Antibody edits against a DUF3572 domain-containing protein

The target is a DUF3572 domain-containing protein from Alphaproteobacteria: MPNRRTPNTEESEIIALKALGFLAADPDRLERFLALTGMTPQAIRPLAADPMFLGGVLDHLLSDQTLLLVFAETAGLTPGGIEAARASLPGAANDF

The starting antibody Fv, numbered sequentially along each chain: VH: QVQLVQSGAEVKKPGSSVKVSCKASGGIFSRYLFSWVRQAPGQGLEWMGRILVIYNIPNYAQKFQGRVTITADKSTSTAYMELSSLRSEDTAVYYCARDPGLQVTSRNRLQYWGQGTLVTVSS VL: DIQMTQSPSSVSASVGDRVTITCRASQGISNYLAWYQQTPGKAPKLLIYAASNLQSGVPSRFSGSGSGTDFTLTISSLQPEDFATYYCQQVSKLPLTFGPGTKVDIK

The predicted pose of the binder on its target:
Amino acid sequence: MPNRRTPNTEESEIIALKALGFLAADPDRLERFLALTGMTPQAIRPLAADPMFLGGVLDHLLSDQTLLLVFAETAGLTPGGIEAARASLPGAANDF
Amino acid sequence: QVQLVQSGAEVKKPGSSVKVSCKASGGIFSRYLFSWVRQAPGQGLEWMGRILVIYNIPNYAQKFQGRVTITADKSTSTAYMELSSLRSEDTAVYYCARDPGLQVTSRNRLQYWGQGTLVTVSS
Amino acid sequence: DIQMTQSPSSVSASVGDRVTITCRASQGISNYLAWYQQTPGKAPKLLIYAASNLQSGVPSRFSGSGSGTDFTLTISSLQPEDFATYYCQQVSKLPLTFGPGTKVDIK
């Protein structure tokens, strides 16, 4: 089993999917996610397997500290764990 | 540096269509949102819609739904806005604008703007 | 659609004056509000994002405040180059609507 402090790509995708479910469970959070990212509800399901999209879901949380802290507590994660998960998915800022 | 360069002014007859281009430089084109905003003479700013280039997902203000088409060409780093069934009320300067900052972490804000394209609709 | 209003519609002020412009949203938008400056014949210029964050390169005399439905742009000491029209824009929900603008004339 890989080290839990450094999530692998599959673990990071699972974290991002939990984040997507967290956003989708609250109509106001989902609506704001769509408005800020340019997504539509119809695009979410086919893109849920796309690691680039999943990285974007975590970016949304990481850009809003209050939202990030609520998700982290709800999911039993640390903000640092979420940052590490983002870093292992494509499209992170340091990929340039 | 980031630059958005739009196509030139156009004079159109009612009932026709116009397609305005917006060529972008700076950054990775596919990772941005490009918005179109218009301004009729002496009037305020009106958001028309946008495109998330990487997934080819447009969103339109309801007022323009059915008349506006927003597209992007990744190979030329160019966004387009086409408005059909033109009326005299569509006379305006049309701007393209890009949300800046870190790619997927940027907030909706229109930091970079094209120079504007005047479209005049007259009989 | 979220409707945005601005007040006043215009103001005349002298160089050095404090100018305050208000913007109101028809429903709560948290801090998802931007302010733009537009001089005649030019594209808008972003001044403030997220209600209170000063965009890079914008003079510190500009400031923004507010949350929810009521927002304020303040110019602490008006300069000749601040003659322009100012727009707020909500960026919380589609469509991303602008306010009607506030024209600031310098006398």

All structures and effects on binding described here are computed predictions, not measurements.

1. Problem: Does heavy Y55H make the antibody less effective at binding? Solution: Yes, it is predicted to be less effective. Heavy Tyr55 lies against target Met39, Leu47 and Phe53 and hydrogen-bonds to the Phe53 backbone. Histidine keeps the first two contacts but loses both links to Phe53, suggesting that a smaller, more polar ring suits this hydrophobic patch less well. The starting design remains the parent sequence.

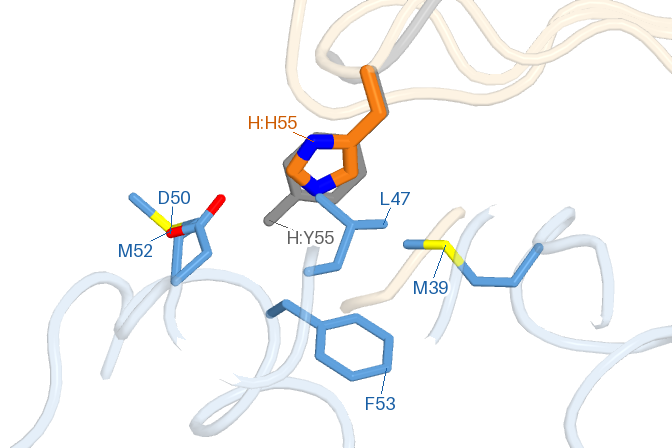
Heavy Y55H, with the old side chain gray, the new one orange, and target residues including Met39, Leu47 and Phe53 blue. In every panel, a dashed line is a polar contact in that particular model; the text goes by what most predictions agree on, which may be fewer bonds.

2. Problem: Suppose heavy S106P and light V91F are introduced. What happens to binding? Solution: Predicted binding increases, and both edits enter the parent sequence. Light Val91 only grazes target Leu36, whereas the larger phenylalanine rests against it. Heavy position 106 makes no steady contact either way, though proline may stiffen its loop. There, heavy Leu102 gains target Phe33 and Phe53, and heavy Gln103 hydrogen-bonds to the target Met52 backbone. Either edit could be responsible.

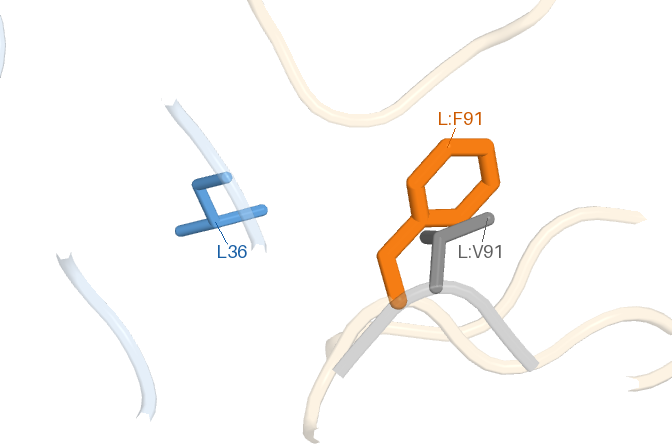
Light V91F beside target Leu36.

3. Problem: Is binding better after heavy L33R and light S92G, or not? Solution: It is predicted to be worse, so the parent sequence stays. Heavy Arg33 adds hydrogen bonds to the backbone of target Leu36 and Thr37, and the light Gly92 backbone bonds to target Arg32. However, heavy positions 33 and 52 both lose target Gly38, and heavy Leu102 loses target Phe33. The new polar links apparently do not repay the lost packing.

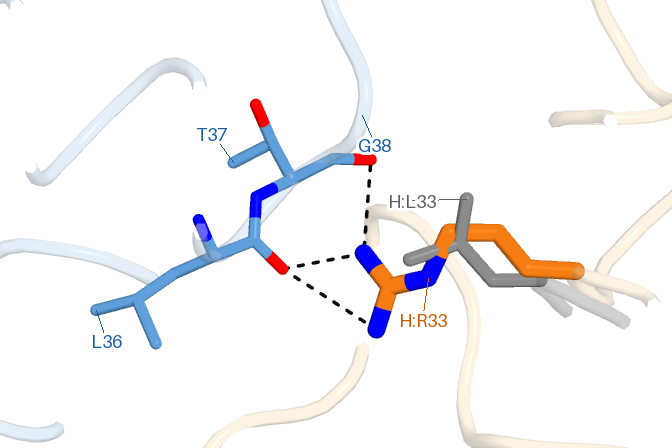
Heavy L33R with target Leu36, Thr37 and Gly38.

4. Problem: Does the candidate with heavy Y55S and T105D hold the target more tightly? Solution: Seemingly not; its modelled grip loosens greatly, and it is dropped. Serine only brushes target Ala43 and Leu47, giving up the tyrosine's packing and hydrogen bond. Heavy position 105 has no steady contact before or after. The missing ring is the likelier cause, although the added charge may contribute.

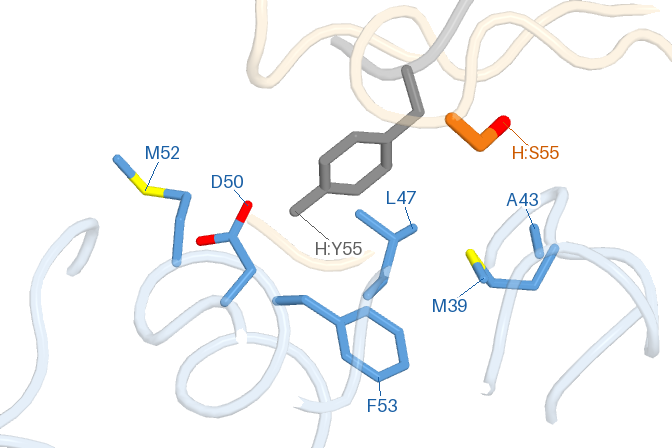
Heavy Y55S near target Met39, Ala43, Leu47 and Phe53.

5. Problem: Do heavy R50Y and L102T make the binder less effective? Solution: Yes, far less effective in the prediction, and neither is kept. In the parent sequence, heavy Arg50 hydrogen-bonds to the backbone of target Leu34 and Ala35, while heavy Leu102 nestles among target Phe33, Thr37, Phe53 and Gly56. The candidate cannot be placed reliably on the target, so disruption of these anchors is only an inference.

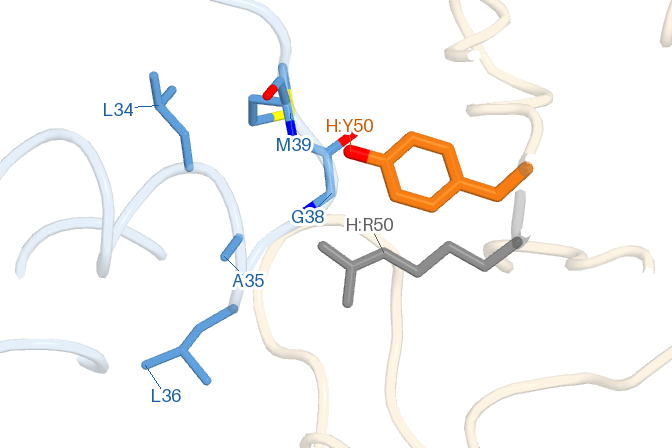
Heavy R50Y alongside target Leu34, Ala35 and Leu36.

6. Problem: What happens to binding if heavy Y55R and light Y32F go in? Solution: Computed binding falls sharply, and the parent sequence stands. The first edit puts a charge where an aromatic ring meets hydrophobic target residues. The second removes the hydroxyl through which light Tyr32 can bond to target Asp64. No dependable bound arrangement emerges to show which matters more.

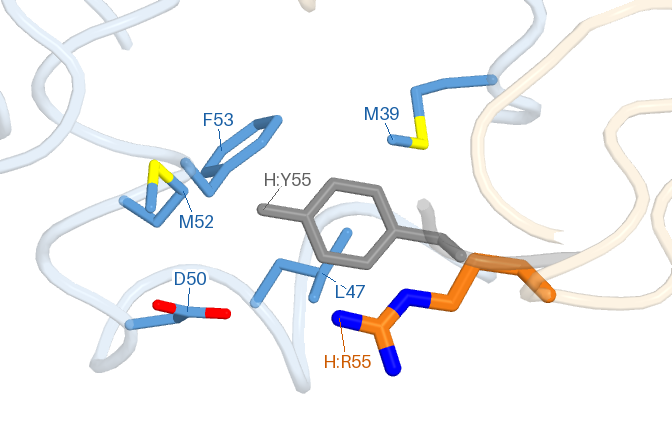
Heavy Y55R with target Met39, Leu47, Asp50 and Phe53.

7. Problem: Is binding better after heavy Q103F? Solution: Better, yes, as modelled, and the edit joins the parent sequence. Glutamine touches target Met52 and hydrogen-bonds to its backbone. Phenylalanine gives up that bond but covers both Met52 and Gly56, while heavy Ile57 gains target Ala43. Glycine's lack of a side chain plausibly leaves room for a flat ring against the target helix.

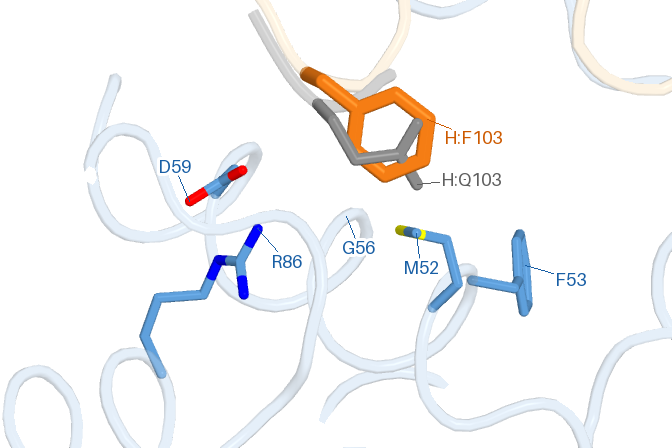
Heavy Q103F beside target Met52, Phe53 and Gly56.

8. Problem: Does the heavy L33F candidate hold on more tightly? Solution: Seemingly not; its predicted hold is much looser, so leucine stays. Both side chains contact target Thr37 and Gly38, but the neighbours change. Heavy Arg50 loses its bond to the target Leu34 backbone, heavy Leu52 loses target Gly38, and heavy Ile57 loses target Thr40. The bulkier ring may wedge this part of the interface apart.

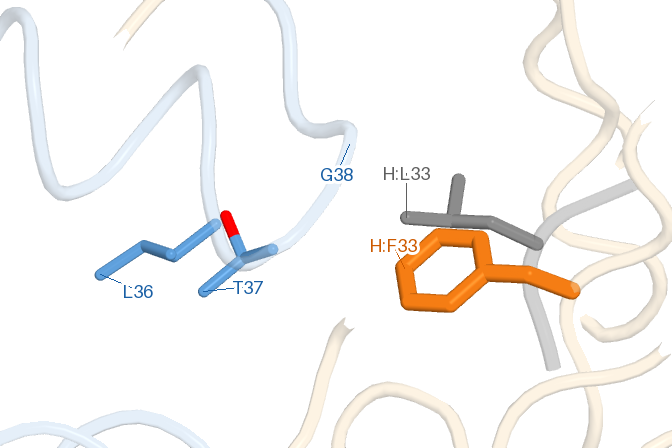
Heavy L33F next to target Leu36, Thr37 and Gly38.

9. Problem: Do heavy Y55F and L102F render the binder less effective? Solution: Yes, weaker binding is predicted, and both are set aside. Heavy Phe55 retains hydrophobic packing but lacks the hydroxyl for bonding to the target Phe53 backbone. Heavy Phe102 contacts target Met39 in place of Phe33, so it may fit the leucine's site poorly. This candidate cannot separate the two effects.

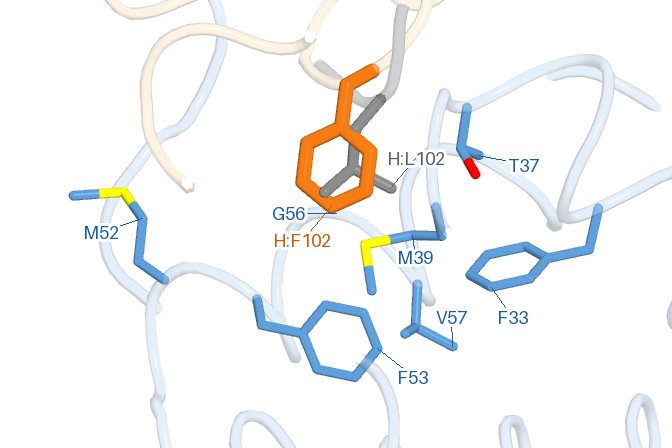
Heavy L102F among target Phe33, Thr37, Met39, Phe53 and Gly56.

10. Problem: Suppose heavy Y55F comes with heavy R107K. What happens to binding? Solution: Predicted binding stays about level, and the parent sequence is unchanged. Heavy Phe55 again loses the hydrogen bond, while it and heavy Ile54 gain target Met52. Heavy Lys107 merely skims target Ser63, whereas arginine leans on target Leu36. The tyrosine hydroxyl thus looks dispensable here, which points tentatively to L102F as the previous candidate's weakness.

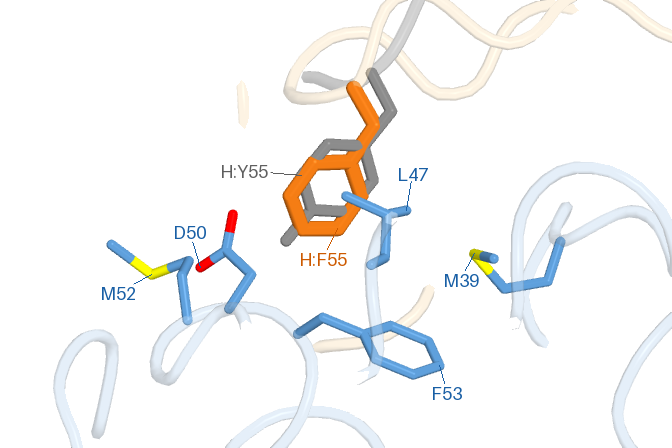
Heavy Y55F with target Leu47, Met52 and Phe53.

11. Problem: Is binding better after heavy I28T and R107Y, or not? Solution: It is predicted to be better, and both edits pass into the parent sequence. Heavy Tyr107 keeps the contact with target Leu36 and adds a hydrogen bond to target His60. Heavy Thr28 loses the isoleucine's contact with target Phe96. Elsewhere, heavy Arg31, Ile54 and Thr105 gain target Ala93, Met52 and Ser63, respectively. Tyrosine's ability both to pack and to bond is a plausible explanation, but neither edit is tested alone.

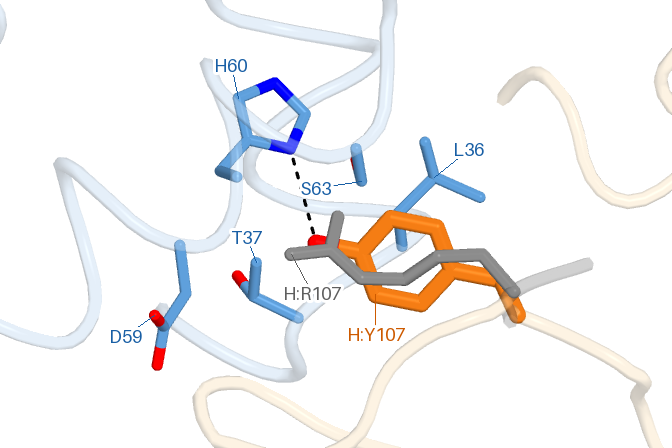
Heavy R107Y near target Leu36, His60 and Ser63.

12. Problem: Does the candidate with heavy N108V and L110F grip more tightly? Solution: Seemingly not; its computed grip stays similar, and it is not adopted. Neither position steadily touches the target, before or after. Nearby, heavy Tyr107 loses target Leu36 and His60, while heavy Pro106 gains target Leu36 and Ser63. The loop appears to exchange one set of contacts for a comparable one.

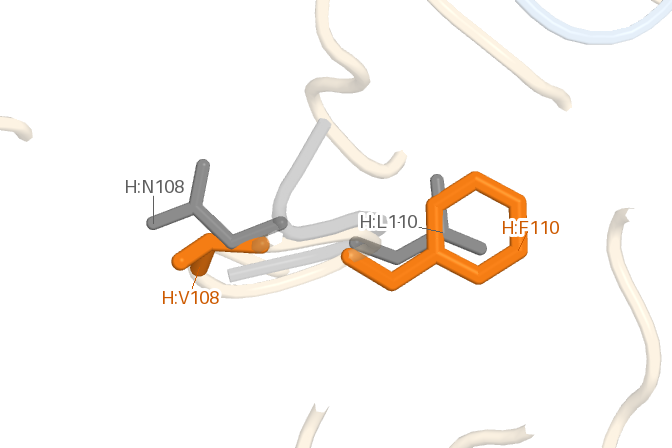
Heavy N108V and L110F, with no target residue near enough to draw.

13. Problem: Do light I29Y and Y32G make the binder less effective? Solution: No; it is predicted to be about equally effective, and the parent sequence remains. Light Tyr32 sits against target Arg32 and Leu36, whereas glycine scarcely reaches Arg32. Light Phe91 also loses target Leu36, and light Tyr29 adds only a glancing touch on target Glu31. The contacts do not explain why these losses cost so little.

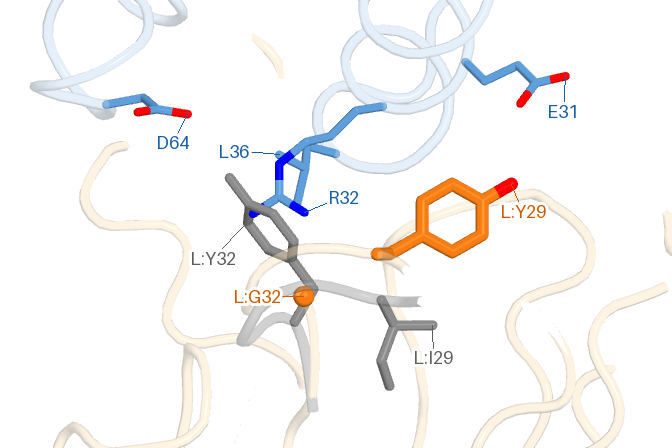
Light Y32G and I29Y with target Glu31, Arg32, Leu36 and Asp64.

14. Problem: What happens to binding when heavy G101V and light S30T are introduced? Solution: Modelled binding decreases greatly, and both are discarded. Heavy Gly101 faintly touches target Leu36 and Thr37, while valine makes no steady contact. Light position 30 grazes target Arg32 either way. Other contacts shift, with heavy Leu33 losing target Gly38 and heavy Ile54 losing target Met52. Glycine may permit a loop shape that valine resists, but the direct contacts leave so large a drop unexplained.

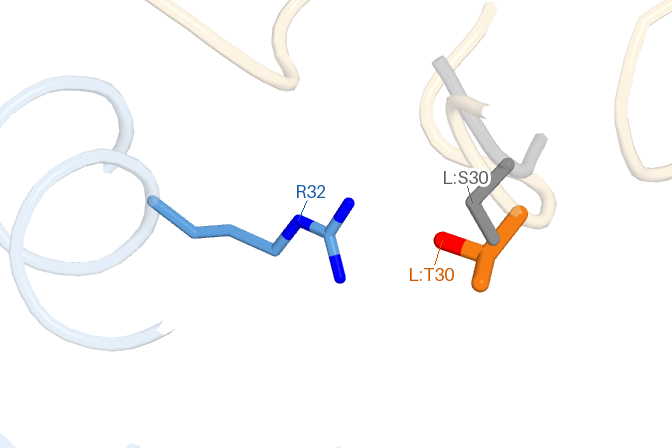
Light S30T beside target Arg32.

15. Problem: Is binding better after heavy I57A and F103T? Solution: No, it is predicted to be far worse, so the parent sequence holds. Heavy Ile57 ordinarily covers target Met39, Thr40 and Ala43, and heavy Phe103 covers target Met52 and Gly56. Shrinking both probably strips packing from two patches at once, though the candidate yields no trustworthy complex to confirm this.

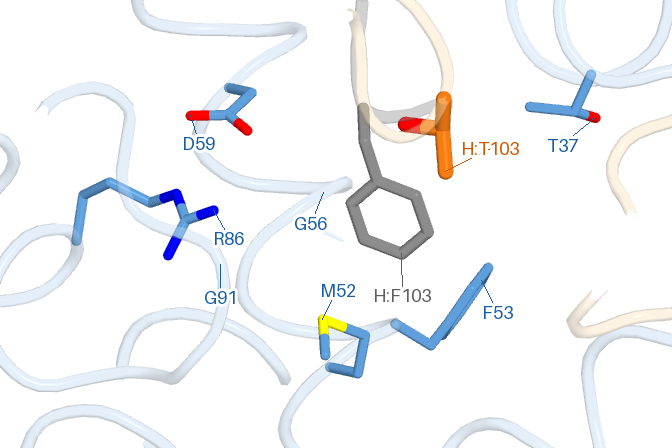
Heavy F103T near target Met52, Phe53 and Gly56.

16. Problem: Does the candidate with heavy Y55W and L102P hold the target more tightly? Solution: Seemingly not; its predicted grip loosens, and it is not carried forward. Tryptophan adds target Met39 and hydrogen-bonds to target Asp50 instead of the Phe53 backbone. Proline retains only target Thr37 from the leucine's broad contacts and, having no amide hydrogen, may be unable to form the backbone bond to it that disappears. Those losses probably outweigh anything the larger ring offers.

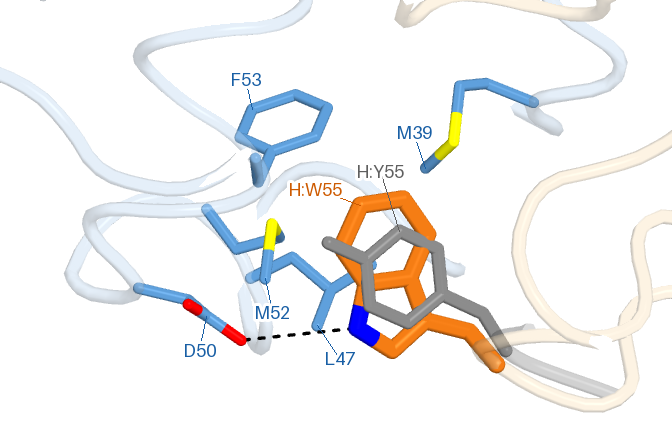
Heavy Y55W with target Met39, Leu47, Asp50, Met52 and Phe53.

The best design overall is candidate 11, which carries heavy I28T, Q103F, S106P and R107Y with light V91F. It has a confidently modelled interface and is predicted to bind far better than the starting antibody.

Its sequence: VH: QVQLVQSGAEVKKPGSSVKVSCKASGGTFSRYLFSWVRQAPGQGLEWMGRILVIYNIPNYAQKFQGRVTITADKSTSTAYMELSSLRSEDTAVYYCARDPGLFVTPYNRLQYWGQGTLVTVSS VL: DIQMTQSPSSVSASVGDRVTITCRASQGISNYLAWYQQTPGKAPKLLIYAASNLQSGVPSRFSGSGSGTDFTLTISSLQPEDFATYYCQQFSKLPLTFGPGTKVDIK

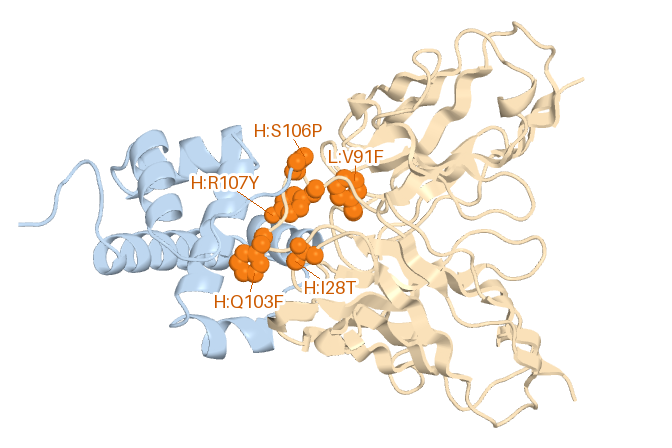
The whole final complex, with the target pale blue, the binder pale orange and the side chains that differ from the start as orange spheres.

Against this target, the predictions favor well-fitted hydrophobic packing, mostly from the heavy chain. That means leucine at heavy 102 against target Phe33, Thr37 and Phe53, and phenylalanine at heavy 103 over target Met52 and Gly56. Heavy 55 suits tyrosine, or apparently phenylalanine, beside target Leu47 and Phe53, while heavy Ile57 covers target Met39. Aromatic residues at heavy 107 and light 91 meet target Leu36, although each arrives with a second edit and cannot take sole credit.

The favored design also has polar links, from heavy Arg50 to the backbone of target Leu34 and Ala35, from heavy Tyr107 to target His60, and through a salt bridge from light Lys93 to target Glu31.

The predictions disfavor phenylalanine at heavy 33 and histidine at heavy 55. Less directly, paired edits argue against arginine at heavy 33, small or charged residues at heavy 55, shrinking heavy Ile57 and Phe103, and replacing heavy Arg50, Gly101 or Leu102. Extra hydrogen bonds are not expected to help when they come at the cost of close packing.